# Side-chain substitutions in a minibinder against an IPT/TIG domain protein

The target is an IPT/TIG domain-containing protein from Acidobacteriota, possibly a single domain of the full protein. Its site combines a surface of β-strands with an adjoining loop.

Target sequence: MRSSLMAALALAVGASSLACAQAPMPRMVAVEPAAGKVGDILTVTGENLEKTHVAELFLTDGKNDLKVPITEQGATTLKFRIPPNAKPGRFALMILTAGKDPKYIEQPVKVTVQSPEAKTEQPKPEQPKAEETKPPAAPTP

Starting minibinder, 83 residues: QNHSREEQREVLEEYEQVVRRALEHERREGIRSRERERRRLEYILREFRRRIKEVGFSEKQRREMVRELKRRIRRVAREVRAQ

Folding the sequences together gives this model.
Amino acid sequence: MRSSLMAALALAVGASSLACAQAPMPRMVAVEPAAGKVGDILTVTGENLEKTHVAELFLTDGKNDLKVPITEQGATTLKFRIPPNAKPGRFALMILTAGKDPKYIEQPVKVTVQSPEAKTEQPKPEQPKAEETKPPAAPTP
Amino acid sequence: QNHSREEQREVLEEYEQVVRRALEHERREGIRSRERERRRLEYILREFRRRIKEVGFSEKQRREMVRELKRRIRRVAREVRAQ
Repeated sequence: MRSSLMAALALAVGASSLACAQAPMPRMVAVEPAAGKVGDILTVTGENLEKTHVAELFLTDGKNDLKVPITEQGATTLKFRIPPNAKPGRFALMILTAGKDPKYIEQPVKVTVQSPEAKTEQPKPEQPKAEETKPPAAPTP
Repeated sequence: QNHSREEQREVLEEYEQVVRRALEHERREGIRSRERERRRLEYILREFRRRIKEVGFSEKQRREMVRELKRRIRRVAREVRAQ
């Protein structure tokens, strides 16, 4: 019995599968900025991001997926808005591919949704005297 | 005019396979959430509705076809989970 099947055969096949990142697959490379507040528009760069390849976009934390509205969409860039029901936290981008065989493909791109509060809303103490009251608070650099 | 039952069956079978491949792909990638499955199926249904309208099925036929695809989606989802 020739049960000594060579693992070497599996190695050669495994190396070839890297080609599955072929051009027609949508792929996201980066998001700019990588963080934003509810309502902000973020820009994704990558490949094959137009409507014929990307039908929907989501923020996902691995358990829950939140659909995000795409505001602009092209082959190498895509813009989306952080929707009002997004909670602060770290998410991955996930796409639903367009066409006859739609697939969810989680991308290696993370987005941080920030609290809507503007921490440094400005030390404009509308109180007409409130100097920068908390002097030690503001070494600018 | 009413398109033939064969055409209805062909489009339904095509989209049943679309659903099966979509769910099997997600299983291969690891089941993430029922929300993801629901959203993908909603997209497939929207695409199916668009397709059958473009083909020219009547409104009555399209309602029946959508109902039938929903039944097939439930069945396929169970089959994929049972594997």

The target's strands contribute Ala55, Glu56, Phe58, Thr60, Asp65, Lys67, Met94, Leu96, Thr97 and Tyr104, and its loop runs from Ala98 to Lys103. All structures and binding outcomes here are computed estimates, and none has been measured. Each step modifies the incumbent, the best design so far.

## Step 1: Arg36 to Gly, Arg40 to Gln, Arg46 to Lys

Problem: Compare this variant with the starting design: which is predicted to bind more tightly?

Solution: The starting design, which remains the incumbent. Neither can be placed reliably on the target, so contacts cannot explain the difference. All three substitutions lie in binder helix 2, which glycine may destabilize.

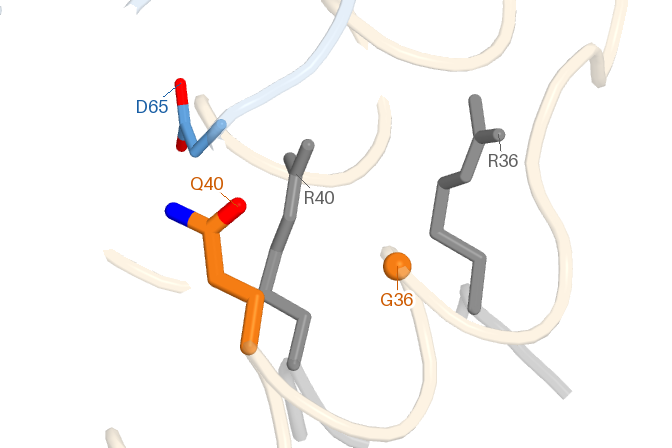
Arg36 to Gly and Arg40 to Gln near target Asp65, with old side chains in gray, new ones in orange and target residues in blue. The close-ups each come from a single predicted structure, whose polar contacts are dashed; only those that persist from model to model count as bonds in the text.

## Step 2: Arg51 to Glu

Problem: Does Arg51 to Glu, in binder helix 2, compromise predicted recognition of the target?

Solution: No, predicted recognition improves, and the variant becomes the incumbent. The binder now adopts a defined pose, with Glu51 forming a salt bridge to target Lys100. Reversing the charge plausibly turns repulsion from that lysine into attraction.

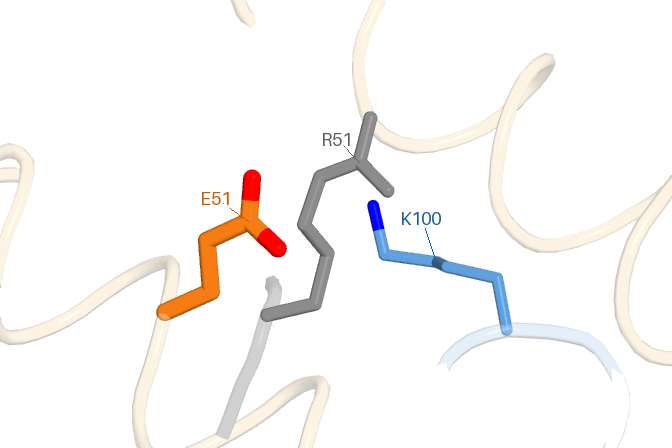
Arg51 to Glu beside target Lys100.

## Step 3: Glu14 to Trp, Val18 to Thr

Problem: Would one expect this helix 1 variant to bind less well than the incumbent?

Solution: Yes, much weaker binding is expected. In the incumbent, binder Glu14 forms a salt bridge with target Lys100 while binder Val18 rests against the same lysine. The variant has no dependable placement. Tryptophan removes a negative charge and threonine makes a nonpolar contact more polar, so either could be responsible.

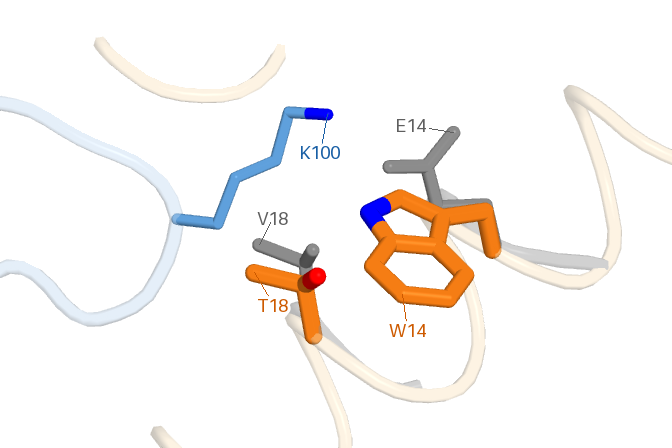
Glu14 to Trp and Val18 to Thr, shown with target Lys100.

## Step 4: Arg21 to Met, Glu51 to Lys

Problem: Which is predicted to hold the target more tightly, this variant or the incumbent?

Solution: The incumbent, by a wide margin. Its Arg21, in helix 1, hydrogen-bonds to the backbone of target Lys100, and its Glu51 pairs with that residue's charge. Methionine cannot donate the hydrogen bond, and lysine brings back a positive charge at position 51. Both may contribute to the loss of a defined pose.

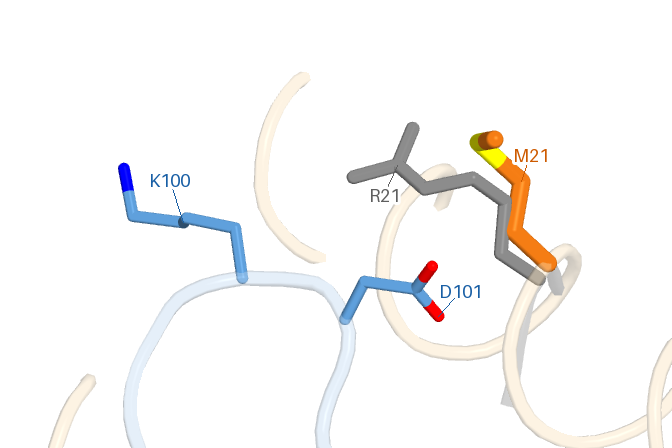
Arg21 to Met, shown with target Lys100 and Asp101.

## Step 5: His25 to Met, Arg46 to Ala

Problem: Do these substitutions compromise modelled recognition?

Solution: No, modelled recognition is about the same, and the incumbent stays. In binder helix 1, Met25 keeps the histidine's packing against target Lys103 but loses its hydrogen bond to target Asp101. In helix 2, Ala46 makes no lasting contact, giving up both a salt bridge to target Glu56 and an unfavorable closeness to target Lys67. These effects may offset one another, or each may be small.

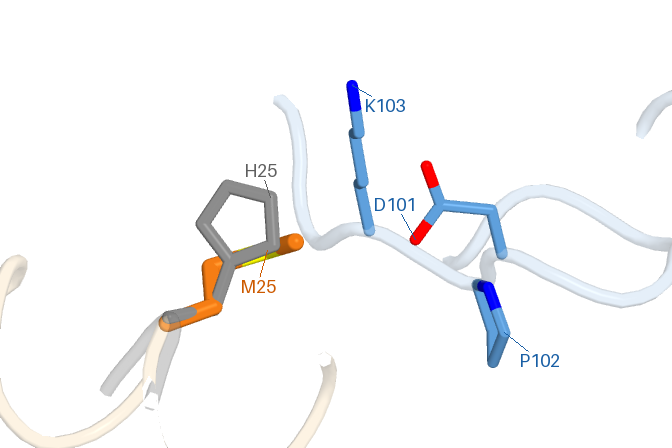
His25 to Met, shown with target Asp101, Pro102 and Lys103.

## Step 6: Arg21 to Glu, Glu35 to His, Glu51 to Asp

Problem: Should one anticipate weaker binding from this variant than from the incumbent?

Solution: Yes, far weaker binding is anticipated, and the pose becomes uncertain. Binder Glu21 cannot donate arginine's hydrogen bond to the target Lys100 backbone, and binder Asp51 keeps its charge but has less reach toward that lysine. Glu35, in binder helix 2, only grazes target Asp65 in the incumbent. The three effects cannot be separated.

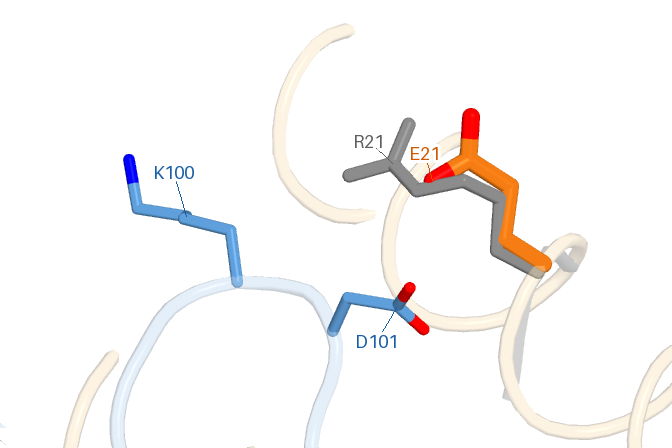
Arg21 to Glu, shown with target Lys100 and Asp101.

## Step 7: Val18 to Asp, His25 to Gln

Problem: Set this helix 1 variant beside the incumbent: which has the stronger predicted binding?

Solution: The incumbent, by far. Its Val18 lies against target Lys100, and its His25 touches target Asp101 and Lys103, whereas the variant finds no clear placement. Aspartate might seem a natural partner for lysine, but position 18 may instead need to cover the lysine's hydrocarbon stem. That would fit step 3, although neither step isolates the position.

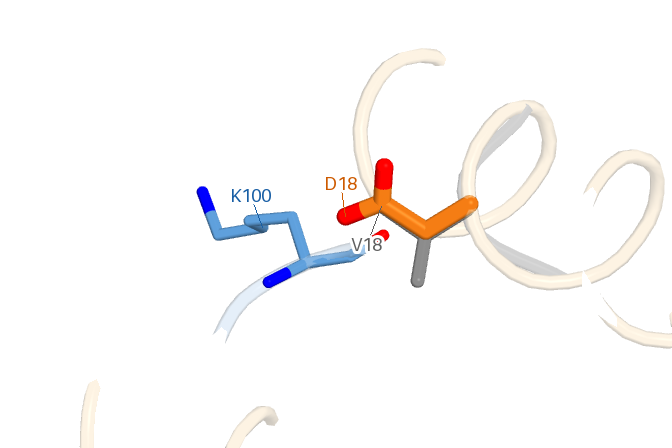
Val18 to Asp, shown with target Lys100.

## Step 8: Arg21 to Val

Problem: Does Arg21 to Val alone impair predicted recognition?

Solution: Yes, predicted recognition suffers, so binder Arg21 stays. Valine cannot make the hydrogen bond to the target Lys100 backbone, and the pose is no longer reliable. Methionine, glutamate and valine all lack arginine's hydrogen-bond donors, which suggests that this position benefits from a long donor side chain.

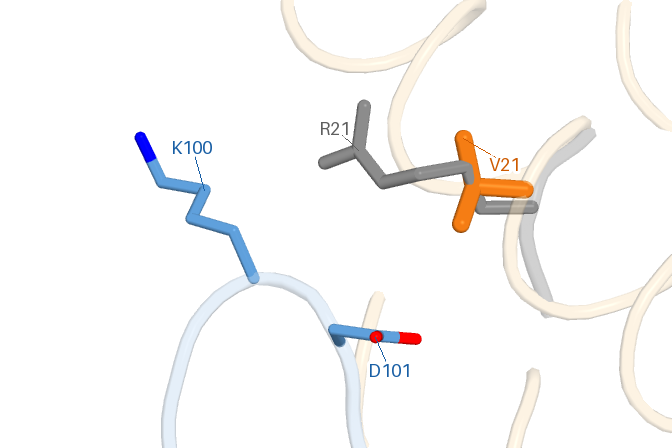
Arg21 to Val, shown with target Lys100 and Asp101.

## Step 9: Arg36 to Val, Arg39 to Asn

Problem: Would one expect this helix 2 variant to bind less well than the incumbent?

Solution: No, one would expect much better binding, and both substitutions carry forward. Binder Arg39 lay against target Phe58 and hydrogen-bonded to the target Asp65 backbone. In a shifted pose, Asn39 instead hydrogen-bonds to target Glu56 and Tyr104, perhaps because a short polar group fits the strand surface better.

Binder Val36 retains packing with target Asp65 and Tyr104 and a backbone hydrogen bond to the latter. It gives up the salt bridge to target Asp65 and the contact with target Met94, both of which pass to Arg32 in the binder's loop.

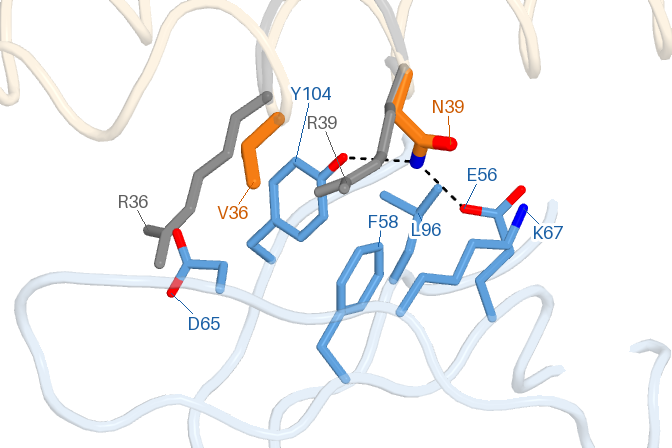
Arg36 to Val and Arg39 to Asn among target Glu56, Phe58, Asp65, Lys67, Leu96 and Tyr104.

## Step 10: Asn39 to Arg

Problem: Which is modelled to bind more tightly, the Asn39 to Arg variant or the incumbent?

Solution: The incumbent, by a large margin. With arginine restored, the pose in which binder Asn39 bonds to target Glu56 and Tyr104 gives way to no definite arrangement. This reversal shows that Val36 alone does not deliver the gain of step 9. Arginine is probably too long to reproduce asparagine's hydrogen bonds.

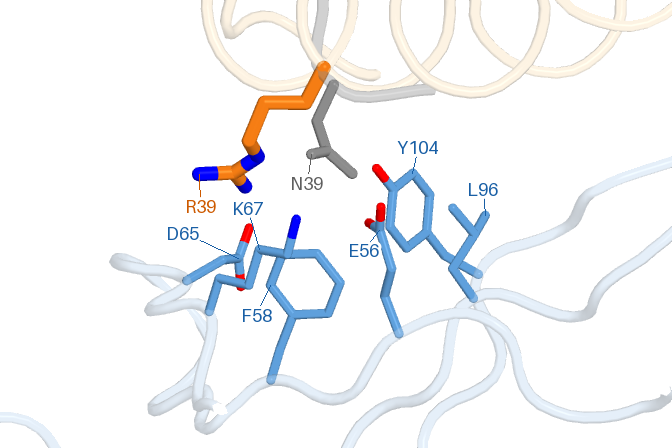
Asn39 to Arg, shown with target Glu56, Phe58, Asp65 and Tyr104.

## Step 11: Tyr15 to Glu, Arg32 to Leu

Problem: Is predicted recognition compromised by this pair?

Solution: Yes, it is predicted to suffer severely, and the binder's placement is unresolved. In the incumbent, Tyr15 of helix 1 leans on target Lys100, while loop residue Arg32 pairs with target Asp65 and touches target Met94. Glutamate removes an aromatic surface and leucine cannot form a salt bridge. Either loss could matter.

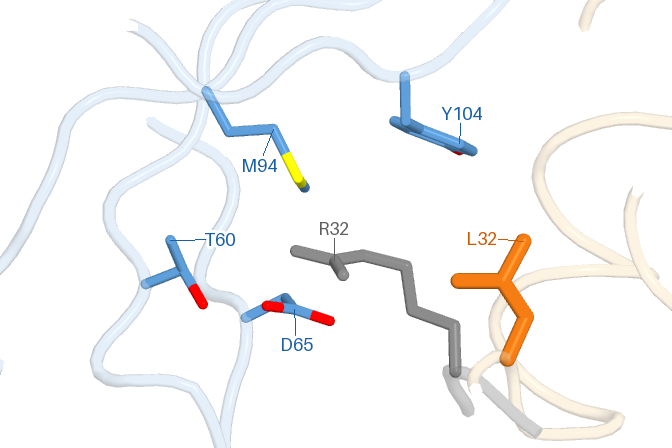
Arg32 to Leu, shown with target Thr60, Asp65, Met94 and Tyr104.

## Step 12: Glu14 to Asp, Tyr15 to Glu, Arg46 to Trp

Problem: Would one anticipate poorer binding from this variant than from the incumbent?

Solution: Yes, much poorer binding is anticipated. The incumbent's Glu14 and Tyr15 both pack against target Lys100, with Glu14 adding a salt bridge, and its Arg46 pairs with target Glu56. The variant has no trustworthy pose. Extra negative charge may be a poor replacement for close fit around the lysine, though the bulky Trp46 could also interfere.

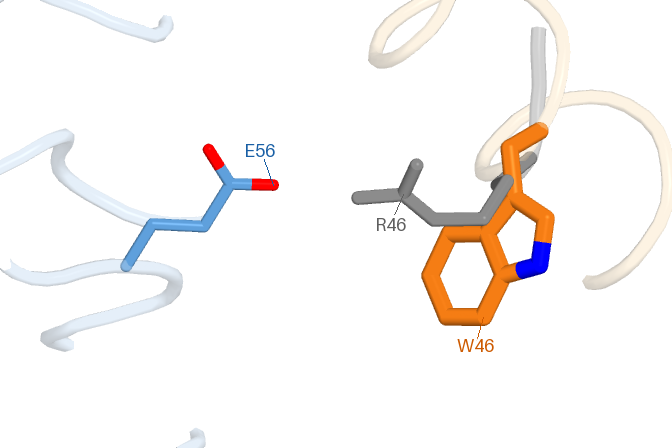
Arg46 to Trp, shown with target Glu56.

## Step 13: Val36 to Arg

Problem: Compare the Val36 to Arg variant with the incumbent: which has the tighter computed binding?

Solution: Neither, as they look equivalent, and the incumbent stays. Binder Arg36 keeps valine's contacts and regains the salt bridge to target Asp65 and the packing with target Met94, while binder Arg32 loses both. The two arginines appear to be alternatives for one job. Together with step 10, this attributes the gain of step 9 to Asn39.

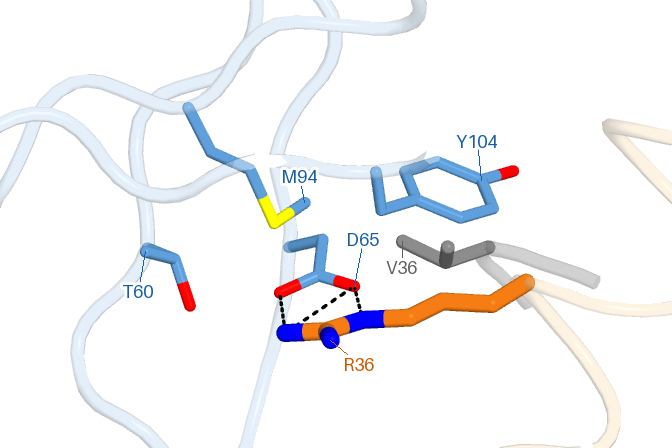
Val36 to Arg, shown with target Thr60, Asp65, Met94 and Tyr104.

## Step 14: Glu26 to Met

Problem: Does Glu26 to Met, in binder helix 1, compromise modelled recognition?

Solution: Yes, modelled recognition falls sharply. Binder Glu26 has no persistent contact with the target, yet the methionine variant cannot be positioned with confidence. The contacts do not explain this result.

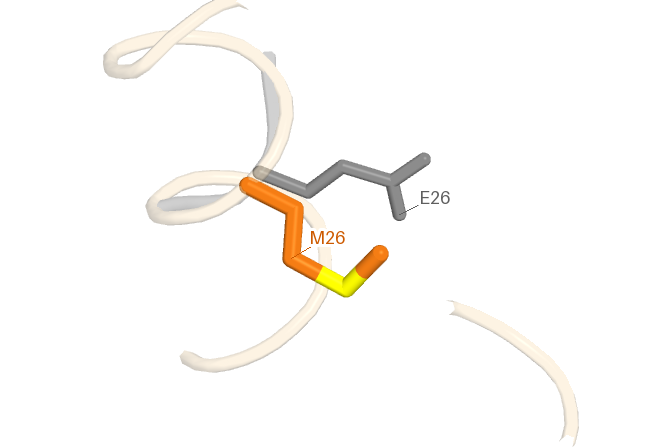
Glu26 to Met, with no target residue near enough to be drawn.

## Step 15: Glu26 to Met, Val36 to Arg, Arg40 to Leu

Problem: Would one expect this combination to bind less well than the incumbent?

Solution: No, far better binding is expected, and all three substitutions enter the new incumbent. In binder helix 2, Arg40 lay against target Pro102 and Tyr104 and hydrogen-bonded to the proline's backbone. Leu40 loses that bond but keeps the packing and gains a backbone hydrogen bond to target Tyr104. The pose shifts, binder His25 gains contact with target Lys103, and binder Arg36 again takes over target Asp65 and Met94 from binder Arg32.

Leucine plausibly suits the proline and tyrosine rings better than a charged side chain does. Since Arg36 alone is neutral and Met26 alone is very unfavorable, Leu40 is a tempting explanation, but it is not tested alone and the gain may depend on the combination.

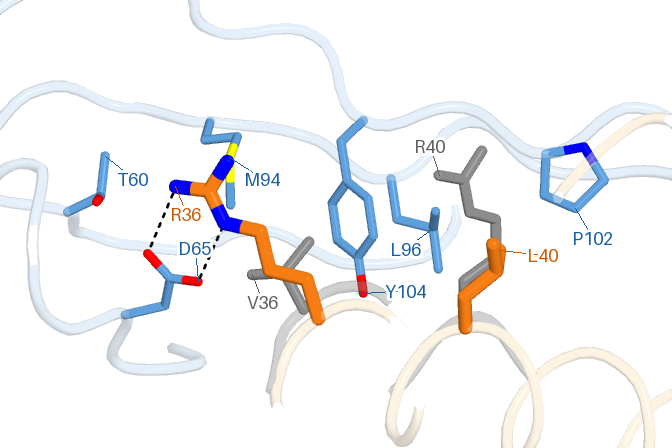
Val36 to Arg and Arg40 to Leu among target Thr60, Asp65, Met94, Leu96, Pro102 and Tyr104.

## Step 16: Ala22 to Glu, Arg36 to Tyr, Glu51 to Gln

Problem: Between this variant and the incumbent, which is predicted to bind more tightly?

Solution: The incumbent, by a long way. The variant docks differently. Binder position 22, in helix 1, goes from brushing target Pro102 to a salt bridge with target Arg27. Binder Tyr36 leaves arginine's partners, lying against target Val29, Pro108 and Val109 and hydrogen-bonding to the target Met28 backbone. Binder Gln51 makes no stable contact. Losing the salt bridges to target Asp65 and Lys100 together may release the binder from its site.

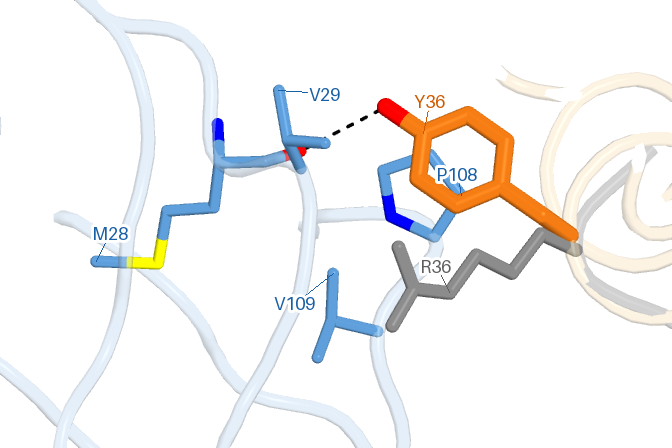
Arg36 to Tyr, shown with target Met28, Val29, Pro108 and Val109.

## Step 17: Gln1 to Ile, Asn39 to Ser, Leu40 to Tyr

Problem: Do these substitutions compromise predicted recognition?

Solution: Yes, predicted recognition is greatly compromised, and no convincing pose emerges. The incumbent's Asn39 hydrogen-bonds to target Glu56, Lys67 and Tyr104 and touches target Phe58, a network that serine may be too short to span. Tyrosine may crowd the spot where binder Leu40 meets target Pro102 and Tyr104. Gln1, at the binder's amino terminus, has no regular target contact, but none of the three substitutions is isolated.

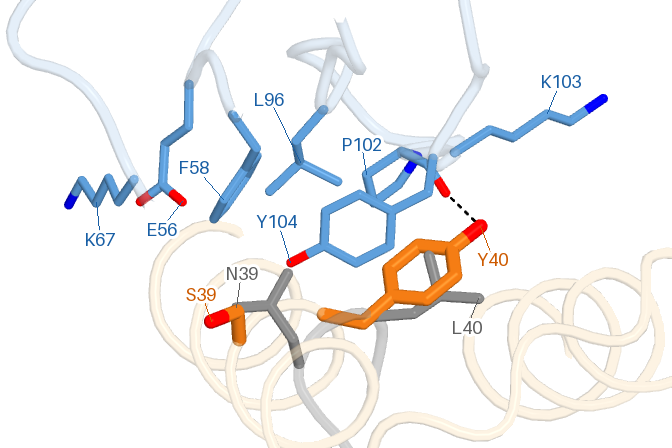
Leu40 to Tyr and Asn39 to Ser, shown with target Glu56, Phe58, Lys67, Pro102 and Tyr104.

## The resulting design

The best design is that of step 15, predicted to bind far better than the start. It carries Glu26 to Met, Arg39 to Asn, Arg40 to Leu and Arg51 to Glu, and its modelled interface is well defined.

Final sequence: QNHSREEQREVLEEYEQVVRRALEHMRREGIRSRERERNLLEYILREFRREIKEVGFSEKQRREMVRELKRRIRRVAREVRAQ

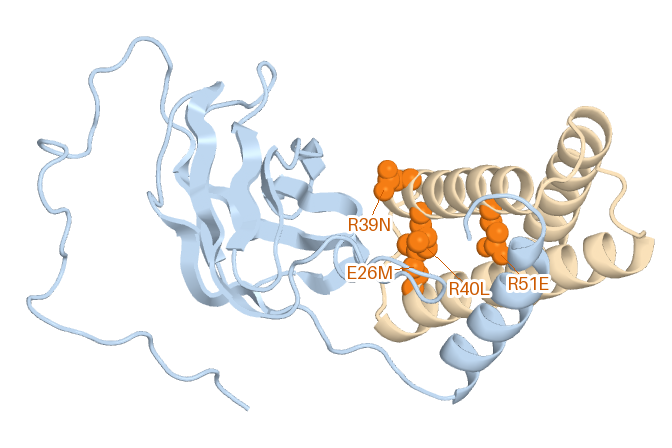
The whole final complex, with the target in pale blue, the binder in pale orange and side chains that differ from the start as orange spheres.

## What this target wants from a binder

At the target's loop, the predictions favor surrounding Lys100. Binder Glu14 and Glu51 supply negative charge, Tyr15 and Val18 supply aromatic and aliphatic packing, and Arg21 donates a hydrogen bond to the backbone. Of these positions, only 21 and 51 are tested singly.

Along helix 2, they favor a compact amide at position 39 for target Glu56, Lys67 and Tyr104, and, alongside Met26 and Arg36, leucine at 40 against target Pro102 and Tyr104. An arginine at binder position 32 or 36 can serve target Asp65 and Met94. Binder Tyr43 covers target Ala55, Leu96 and Pro102 and bonds to the target Gly99 backbone, while binder Ile44 also meets Pro102, though neither is varied. Binder positions 25 and 46 tolerate methionine and alanine together.

The predictions argue against arginine at binder positions 39 and 51 and against removing the donor at 21. Less directly, they disfavor polar replacements for Val18, acid in place of Tyr15, and shortening or neutralizing the glutamates that reach target Lys100.